# Reshaping a minibinder against a HEAT repeat protein

Target, a HEAT repeat domain-containing protein from Pseudomonas xanthosomatis: MKADQCGQGSMDEKIIKEFLRWIGETECSGWNEYYSEQVAKGLLPKFSSAEWIWLEQHIKTQPDYWVQRCVAALGDSRAPEGIPILKALLSSSNFDTQIMAASELDWSEAPIEEEYFSTVENILFRLPNEDHHLYPEIINLLKKSNPAQH

Starting binder, 94 residues: MELTEEEQQHYKTLRRLRIKFAYASMAFITQAGGGSVTEEEMERYIETEGADLAQDYADVLTDDFGMEPEAAREKARATFLAYLRSKAERARRQ

Folding the sequences together gives this model.
């Protein structure tokens, strides 16, 4: 057993408690761009690898509204540590979460691997053709993931 | 079709405002009954809770793209309304 602390760093319980407070405990709790900015600029920069590993695992068990608030904050922060989380959410069971994750990945301007092409293509395919003009960020992400000739 | 750096930044600002509207309106669709939300309710949301973002969007159109203020306001409302309709339709399917 190699306990070389891959994700074993001392977790800051105060930072986690404050993060949880700002994201909110119910769908009815207030949420807007001020809250997202506070998380993105006030809390996420304080995360060490331990908090990022916690978030990546914790988000998997949270209700859709909570996940979506995290997606917004991750996008506002453009934190590189959020990119793997957003990529995993491209396969969320909630379609709106998939759309939001794609939007924030495009906004991040981070590279996206061609392995995500079919996933992003499926998101666009599931939107009615007449709605595609509403989602230029998804179209752009699709182009970014598509190698020119394979 | 080459855009200047300034023009690119203005388009990025419009895109971000639309995304922020999407986030601010997440609970609205659910609380209004998902797919049963009416056009009247969506328009009211844009005129109330969404008004600041709609006006910010219109201001970019006016200040940075030279659009007439009334046309800019209508464009912003139409853009946000189309997005709410898309969200409502997805909610109806689920």
């Amino acid at each position: 057993m190699k306990a070389d602390q891959c994700g074993q760093g001392s977790m800051d319980e105060k930072i986690i408690k404050e993060f949880l407070r700002w994201i909110g405990e119910t769908e009815c709790s207030g949420w807007n761009e001020y809250y997202s900015e506070q998380v993105a600029k006030g809390l996420l920069p304080k995360f060490s690898s331990a908090e990022w590993i916690w978030l990546e695992q914790h988000i998997k068990t949270q209700p859709d509204y909570w996940v979506q608030r995290c997606v917004a904050a991750l996008g506002d922060s453009r934190a590189p540590e959020g990119i793997p989380i957003l990529k995993a959410l491209l396969s969320s069971s909630n379609f709106d979460t998939q759309i939001m994750a794609a939007s924030e990945l495009d906004w991040s301007e981070a590279p996206i691997e061609e392995e995500y092409f079919s996933t992003v293509e499926n998101i666009l395919f599931r939107l009615p053709n007449e709605d595609h003009h509403l989602y230029p960020e998804i179209i752009n992400l699709l182009k970014k993931s598509n190698p020119a000739q394979h | 079709m080459e855009l200047t750096e300034e023009e690119q930044q203005h388009y990025k600002t419009l895109r971000r405002l639309r995304i922020k509207f999407a986030y601010a309106s997440m609970a609205f669709i659910t609380q209004a009954g998902g797919g049963s939300v009416t056009e009247e309710e969506m328009e009211r949301y844009i005129e109330t809770e969404g008004a600041d973002l709609a006006q910010d969007y219109a201001d970019v159109l006016t200040d940075d793209f030279g659009m007439e203020p009334e046309a800019a306001r209508e464009k912003a409302r139409a853009t946000f309304l189309a997005y709410l309709r898309s969200k409502a339709e997805r909610a109806r399917r689920q």

The target site is mostly helical, with acidic residues (Asp76, Asp96, Glu104, Glu137) around nonpolar ones (Ile99, Met100, Trp107, Pro136). The binder meets it mainly through helices 1 and 4. All structures and binding outcomes here are computed, with no experiment behind them. Each mutant is built from and compared with the parent sequence, the best binder so far.

## 1. Position 18

From what the model says, arginine 18 to methionine likely enhances binding. In helix 1, Arg18 touches target Pro136, hydrogen-bonds to the Leu134 backbone and forms a salt bridge with Glu137. Methionine makes no lasting contact, but binder Arg15 leaves target Asp106 and takes over these partners. One arginine may serve this patch better than two. Met18 is carried forward.

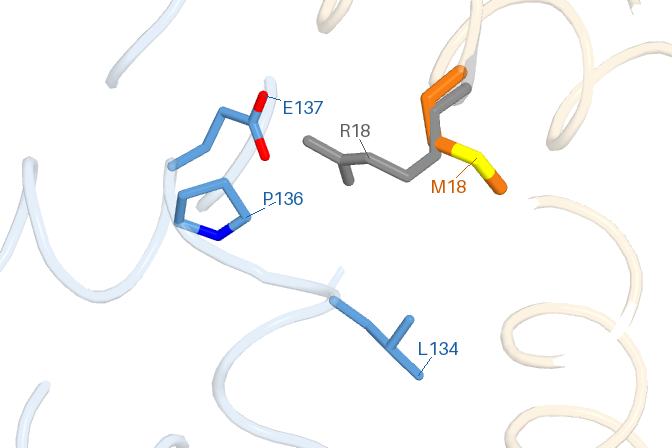
Arginine 18 to methionine near target Leu134, Pro136 and Glu137, with the old side chain gray, the new orange and target residues blue. Here and below, any dashes link polar atoms that lie close in one sampled model; the discussion ignores those that don't recur across predictions.

## 2. Positions 30 and 31

With threonine 30 to asparagine and glutamine 31 to serine, the binder likely ranks above the parent sequence. Position 30 only grazes target Glu27, before and after, and position 31 has no stable partner. Binder Ala24 gains contact with target Asn32, but the improvement has no clear explanation. Both mutations are kept.

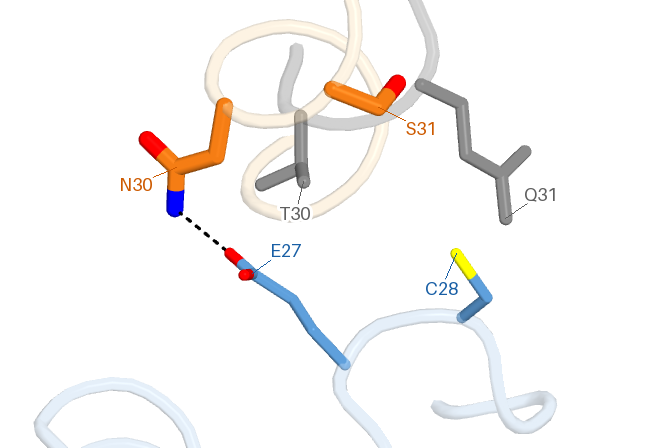
Threonine 30 to asparagine and glutamine 31 to serine, with target Glu27 and Cys28.

## 3. Positions 12 and 15

With lysine 12 to arginine and arginine 15 to lysine introduced, predicted affinity falls sharply. Arg12 keeps the salt bridge to target Glu109 and reaches Trp107, but lies near positively charged Arg78. Lys15 pairs with target Asp106 instead of Glu137 and loses the Leu134 backbone bond. Preserving charge is apparently not enough.

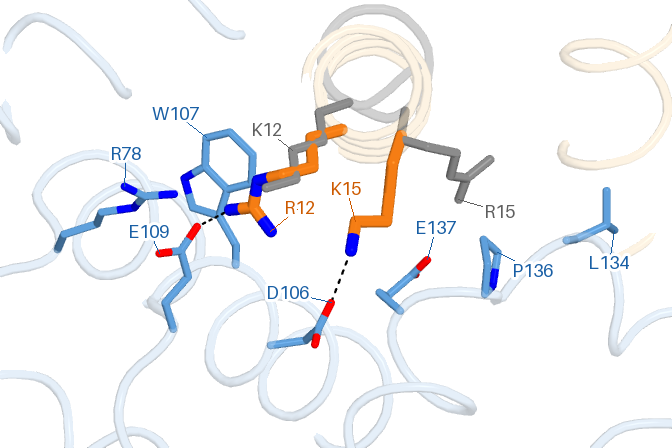
Lysine 12 to arginine and arginine 15 to lysine, with target Arg78, Asp106, Glu109 and Glu137.

## 4. Positions 19 and 30

Predicted affinity after isoleucine 19 to leucine and asparagine 30 to glycine stands about level with the parent's. Leu19 rests against target Trp107 rather than Glu137, perhaps an even exchange, while Gly30 still skims target Glu27. The parent sequence stays.

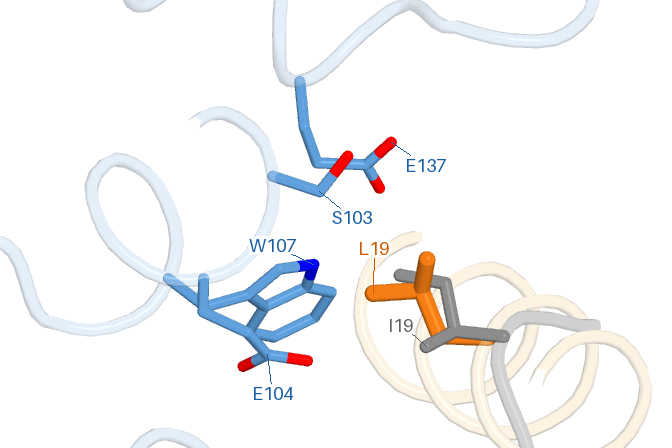
Isoleucine 19 to leucine, with target Trp107 and Glu137.

## 5. Positions 11 and 90

The model suggests that tyrosine 11 to glutamate with arginine 90 to lysine greatly diminishes binding. The mutant cannot be placed reliably on the target. In the parent, Tyr11 only brushes target Pro136, whereas Arg90, in helix 4, pairs with target Asp96, hydrogen-bonds to Tyr135 and lies against Phe95 and Leu127. Lysine may not reproduce that network, though a new acid near an acidic site could also hurt.

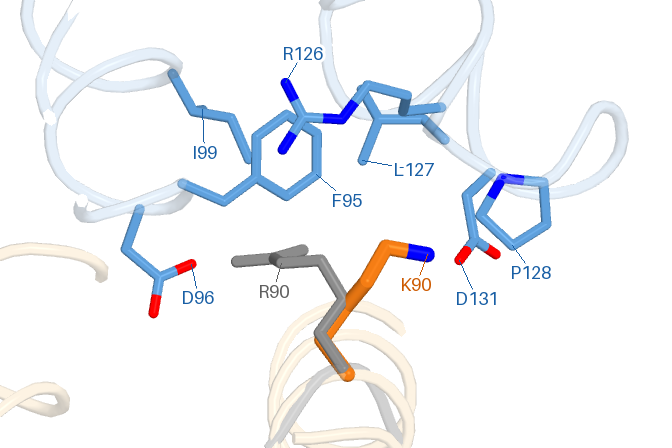
Arginine 90 to lysine, overlaid on the parent's pose, with target Phe95, Asp96 and Leu127.

## 6. Positions 16 and 90

With arginine 16 to methionine and arginine 90 to methionine, the binder likely ranks far below the parent sequence. No dependable binding mode emerges. Methionine offers length without charge, so it can replace neither the Arg16 salt bridges to target Asp76 and Glu104 nor the Arg90 bridge to target Asp96. Either loss could be responsible.

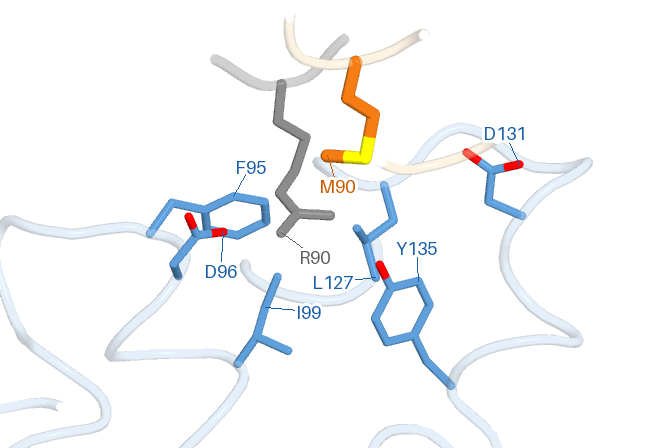
Arginine 90 to methionine, with target Phe95, Asp96 and Tyr135.

## 7. Position 30

With asparagine 30 to leucine introduced, computed affinity drops steeply. The binder's placement becomes uncertain, although Asn30 has only marginal contact with target Glu27. Contacts do not explain this, but since threonine, asparagine and glycine are accommodated, a larger nonpolar group may suit this edge poorly.

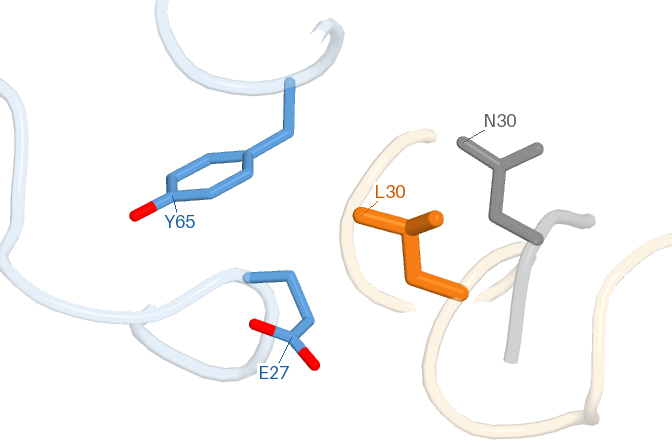
Asparagine 30 to leucine, with target Glu27 and Tyr65.

## 8. Positions 24 and 94

Expected affinity after alanine 24 to glutamine and glutamine 94 to valine stands below the parent's. Gln24 leans on target Asn32 just as alanine does, and the binder's terminal residue loses a faint touch with target Phe95. These small differences leave the decline unexplained.

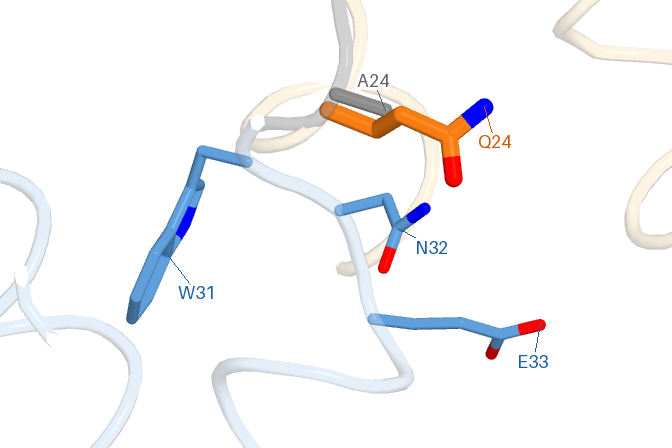
Alanine 24 to glutamine, with target Trp31, Asn32 and Glu33.

## 9. Positions 15 and 90

According to the model, arginine 15 to asparagine with arginine 90 to glycine likely weakens binding severely. No trustworthy complex is found. Neither replacement can form the salt bridges to target Glu137 and Asp96, and glycine may also loosen helix 4.

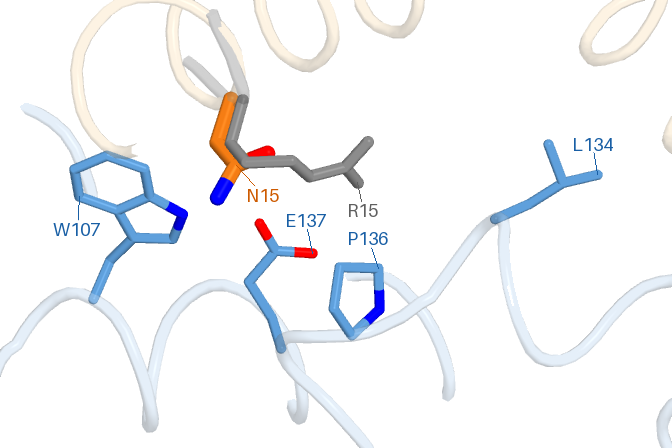
Arginine 15 to asparagine, overlaid on the parent's pose, with target Leu134, Pro136 and Glu137.

## 10. Position 93

With arginine 93 to serine, the binder likely ranks alongside the parent sequence. Arg93, at the end of helix 4, hardly reaches target Pro128, and serine has no regular partner. An arginine without an acidic partner seems dispensable here. The mutation is not adopted.

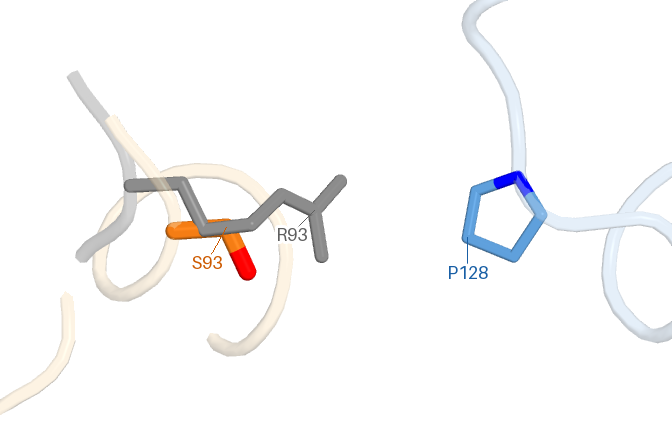
Arginine 93 to serine, with target Pro128.

## 11. Positions 12 and 27

With lysine 12 to glycine and alanine 27 to glycine introduced, modelled affinity falls. The salt bridge from Lys12 to target Glu109 disappears, as does the light contact of binder Ala27 with target Glu27. The lost charge pair may matter, as may the flexibility that two glycines bring to helix 1.

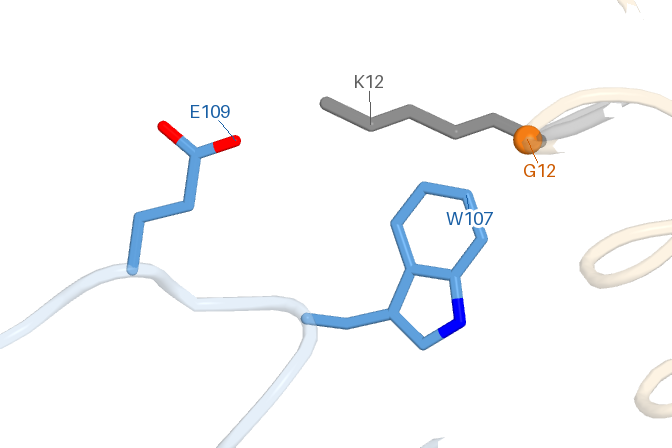
Lysine 12 to glycine, with target Trp107 and Glu109.

## 12. Position 19

Predicted affinity after isoleucine 19 to alanine stands below that of the parent sequence. Alanine loses isoleucine's packing against target Glu137, and binder Arg15 gives up its bond to the target Leu134 backbone while gaining a bridge to Asp106. Given that leucine is tolerated in mutant 4, this position probably needs nonpolar bulk.

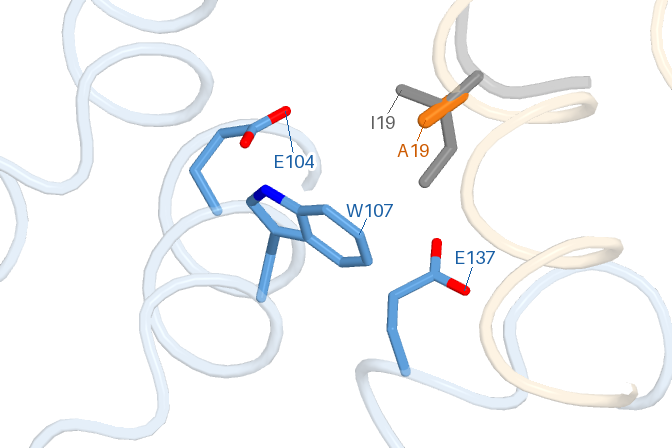
Isoleucine 19 to alanine, with target Glu104, Trp107 and Glu137.

## 13. Positions 15 and 16

From what the model says, arginine 15 to isoleucine with arginine 16 to phenylalanine likely diminishes binding greatly. Ile15 still touches target Pro136 and Phe16 still touches target Trp107, but the salt bridges to Glu137, Asp76 and Glu104 vanish. Packing alone seems a poor substitute among these acids.

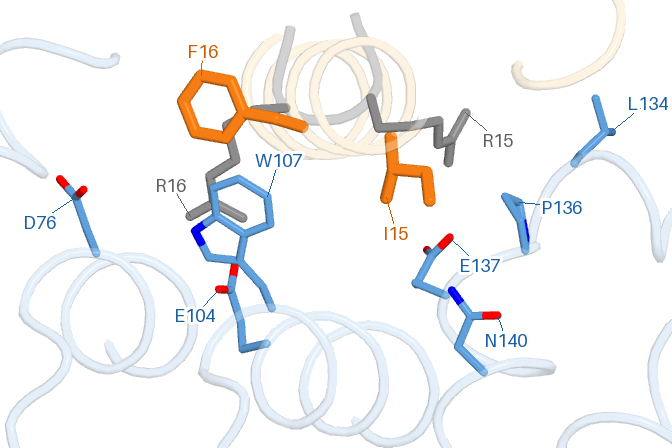
Arginine 15 to isoleucine and arginine 16 to phenylalanine, with target Asp76, Glu104, Trp107, Pro136 and Glu137.

## 14. Positions 11 and 30

With tyrosine 11 to valine and asparagine 30 to lysine, the binder likely ranks far below the parent sequence. Val11 loses a glancing contact with target Pro136. Lys30 gains a salt bridge to target Glu27, while binder Lys87 loses one to target Asp96. A large residue at 30 may again be unwelcome, but Val11 could share the blame.

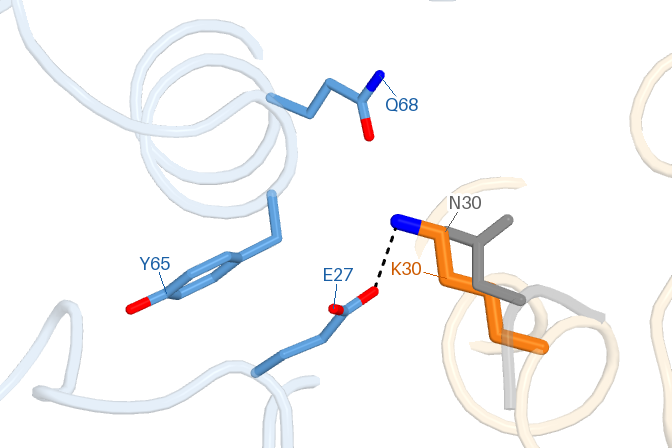
Asparagine 30 to lysine, with target Glu27, Tyr65 and Gln68.

## 15. Position 15

With arginine 15 to glutamine introduced, predicted affinity falls markedly. Glutamine stays against target Pro136 but makes neither the Glu137 salt bridge nor the Leu134 backbone bond. This single mutation isolates position 15 and, together with the lysine, asparagine and isoleucine mutants, suggests a need for arginine's long reach and charged, hydrogen-bonding tip.

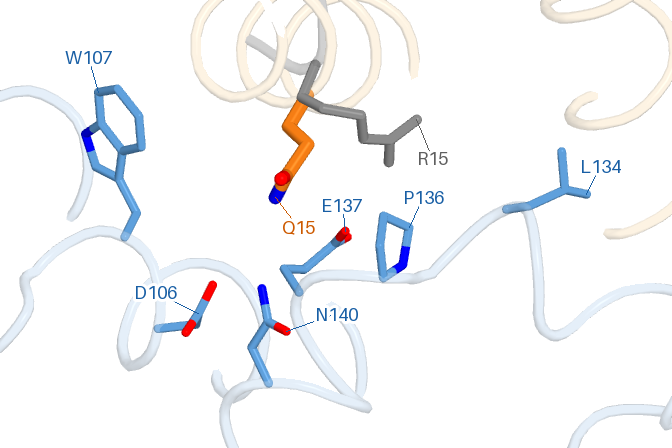
Arginine 15 to glutamine, with target Leu134, Pro136 and Glu137.

## 16. Positions 23 and 28

Computed affinity after tyrosine 23 to asparagine and phenylalanine 28 to tyrosine stands far above the parent's. Asn23 keeps the hydrogen bond to target Glu104 and the contact with Met100, but no longer packs against Ala72 or Glu104. Position 28 has no steady partner in either form.

Elsewhere, binder Arg16 and Lys20 gain contacts with target Asp76, and binder Met26 meets target Ile99, although Arg15 loses its backbone bond. The smaller residue may let helix 1 settle more snugly, but neither mutation is tested alone. Both enter the parent sequence.

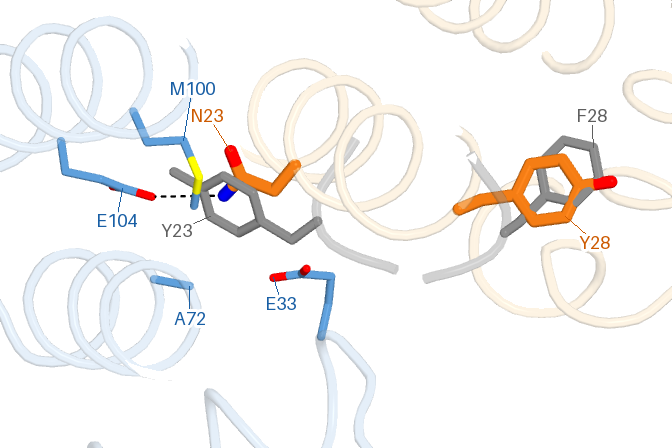
Tyrosine 23 to asparagine and phenylalanine 28 to tyrosine, with target Ala72, Met100 and Glu104.

## 17. Positions 12 and 53

The model indicates that lysine 12 to glutamine with leucine 53 to tyrosine likely diminishes binding substantially. Gln12 escapes the like charge of target Arg78 but forfeits the Glu109 salt bridge. In helix 3, Tyr53 engages target Glu33, while the backbone hydrogen bonds from binder residues 52 and 53 to target Tyr34 are lost. Either disruption may explain the drop, and the parent stays.

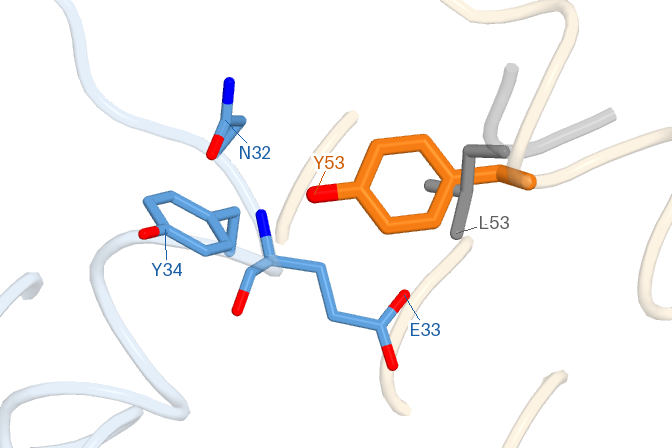
Leucine 53 to tyrosine, with target Asn32, Glu33 and Tyr34.

## What the target asks of a binder

The best design is mutant 16, which carries Met18, Asn23, Tyr28, Asn30 and Ser31. Its interface is confidently modelled, and it is predicted to bind far better than the start.

Final binder: MELTEEEQQHYKTLRRLMIKFANASMAYINSAGGGSVTEEEMERYIETEGADLAQDYADVLTDDFGMEPEAAREKARATFLAYLRSKAERARRQ

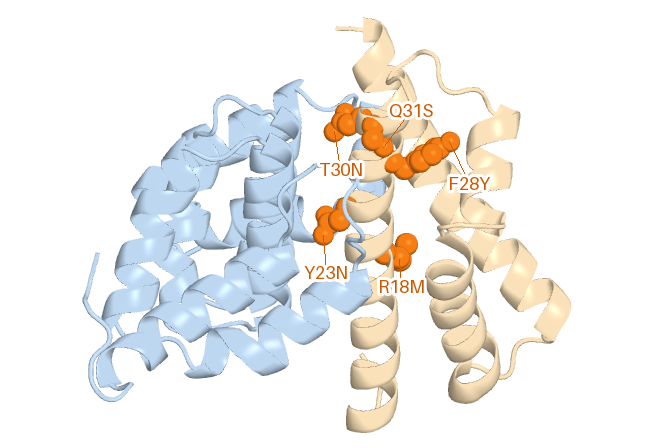
The final complex, with the target pale blue, the binder pale orange and side chains that differ from the start as orange spheres.

The predictions favor positive side chains on the binder facing the target's acids: Arg15 with Glu137, Arg16 with Asp76 and Glu104, Lys12 with Glu109, and Arg90 with Asp96. The evidence is clearest for Arg15, since the others change only in double mutants. Binder Lys20 and Lys87 add further salt bridges.

Around these, the favored binder has a bulky aliphatic residue at 19, Met26 against target Ile99 and Met100, and helix 3 hydrogen-bonded to target Tyr34. Compact, polar asparagines at 23 and 30 bond to target Glu104 and Asp96, though each arrives with a companion mutation.

The predictions argue against replacing the paired basic residues, shrinking position 19, or putting leucine or lysine at 30. Positive charge appears useful only where it is well placed: position 18 does better with methionine, and position 93 does as well with serine.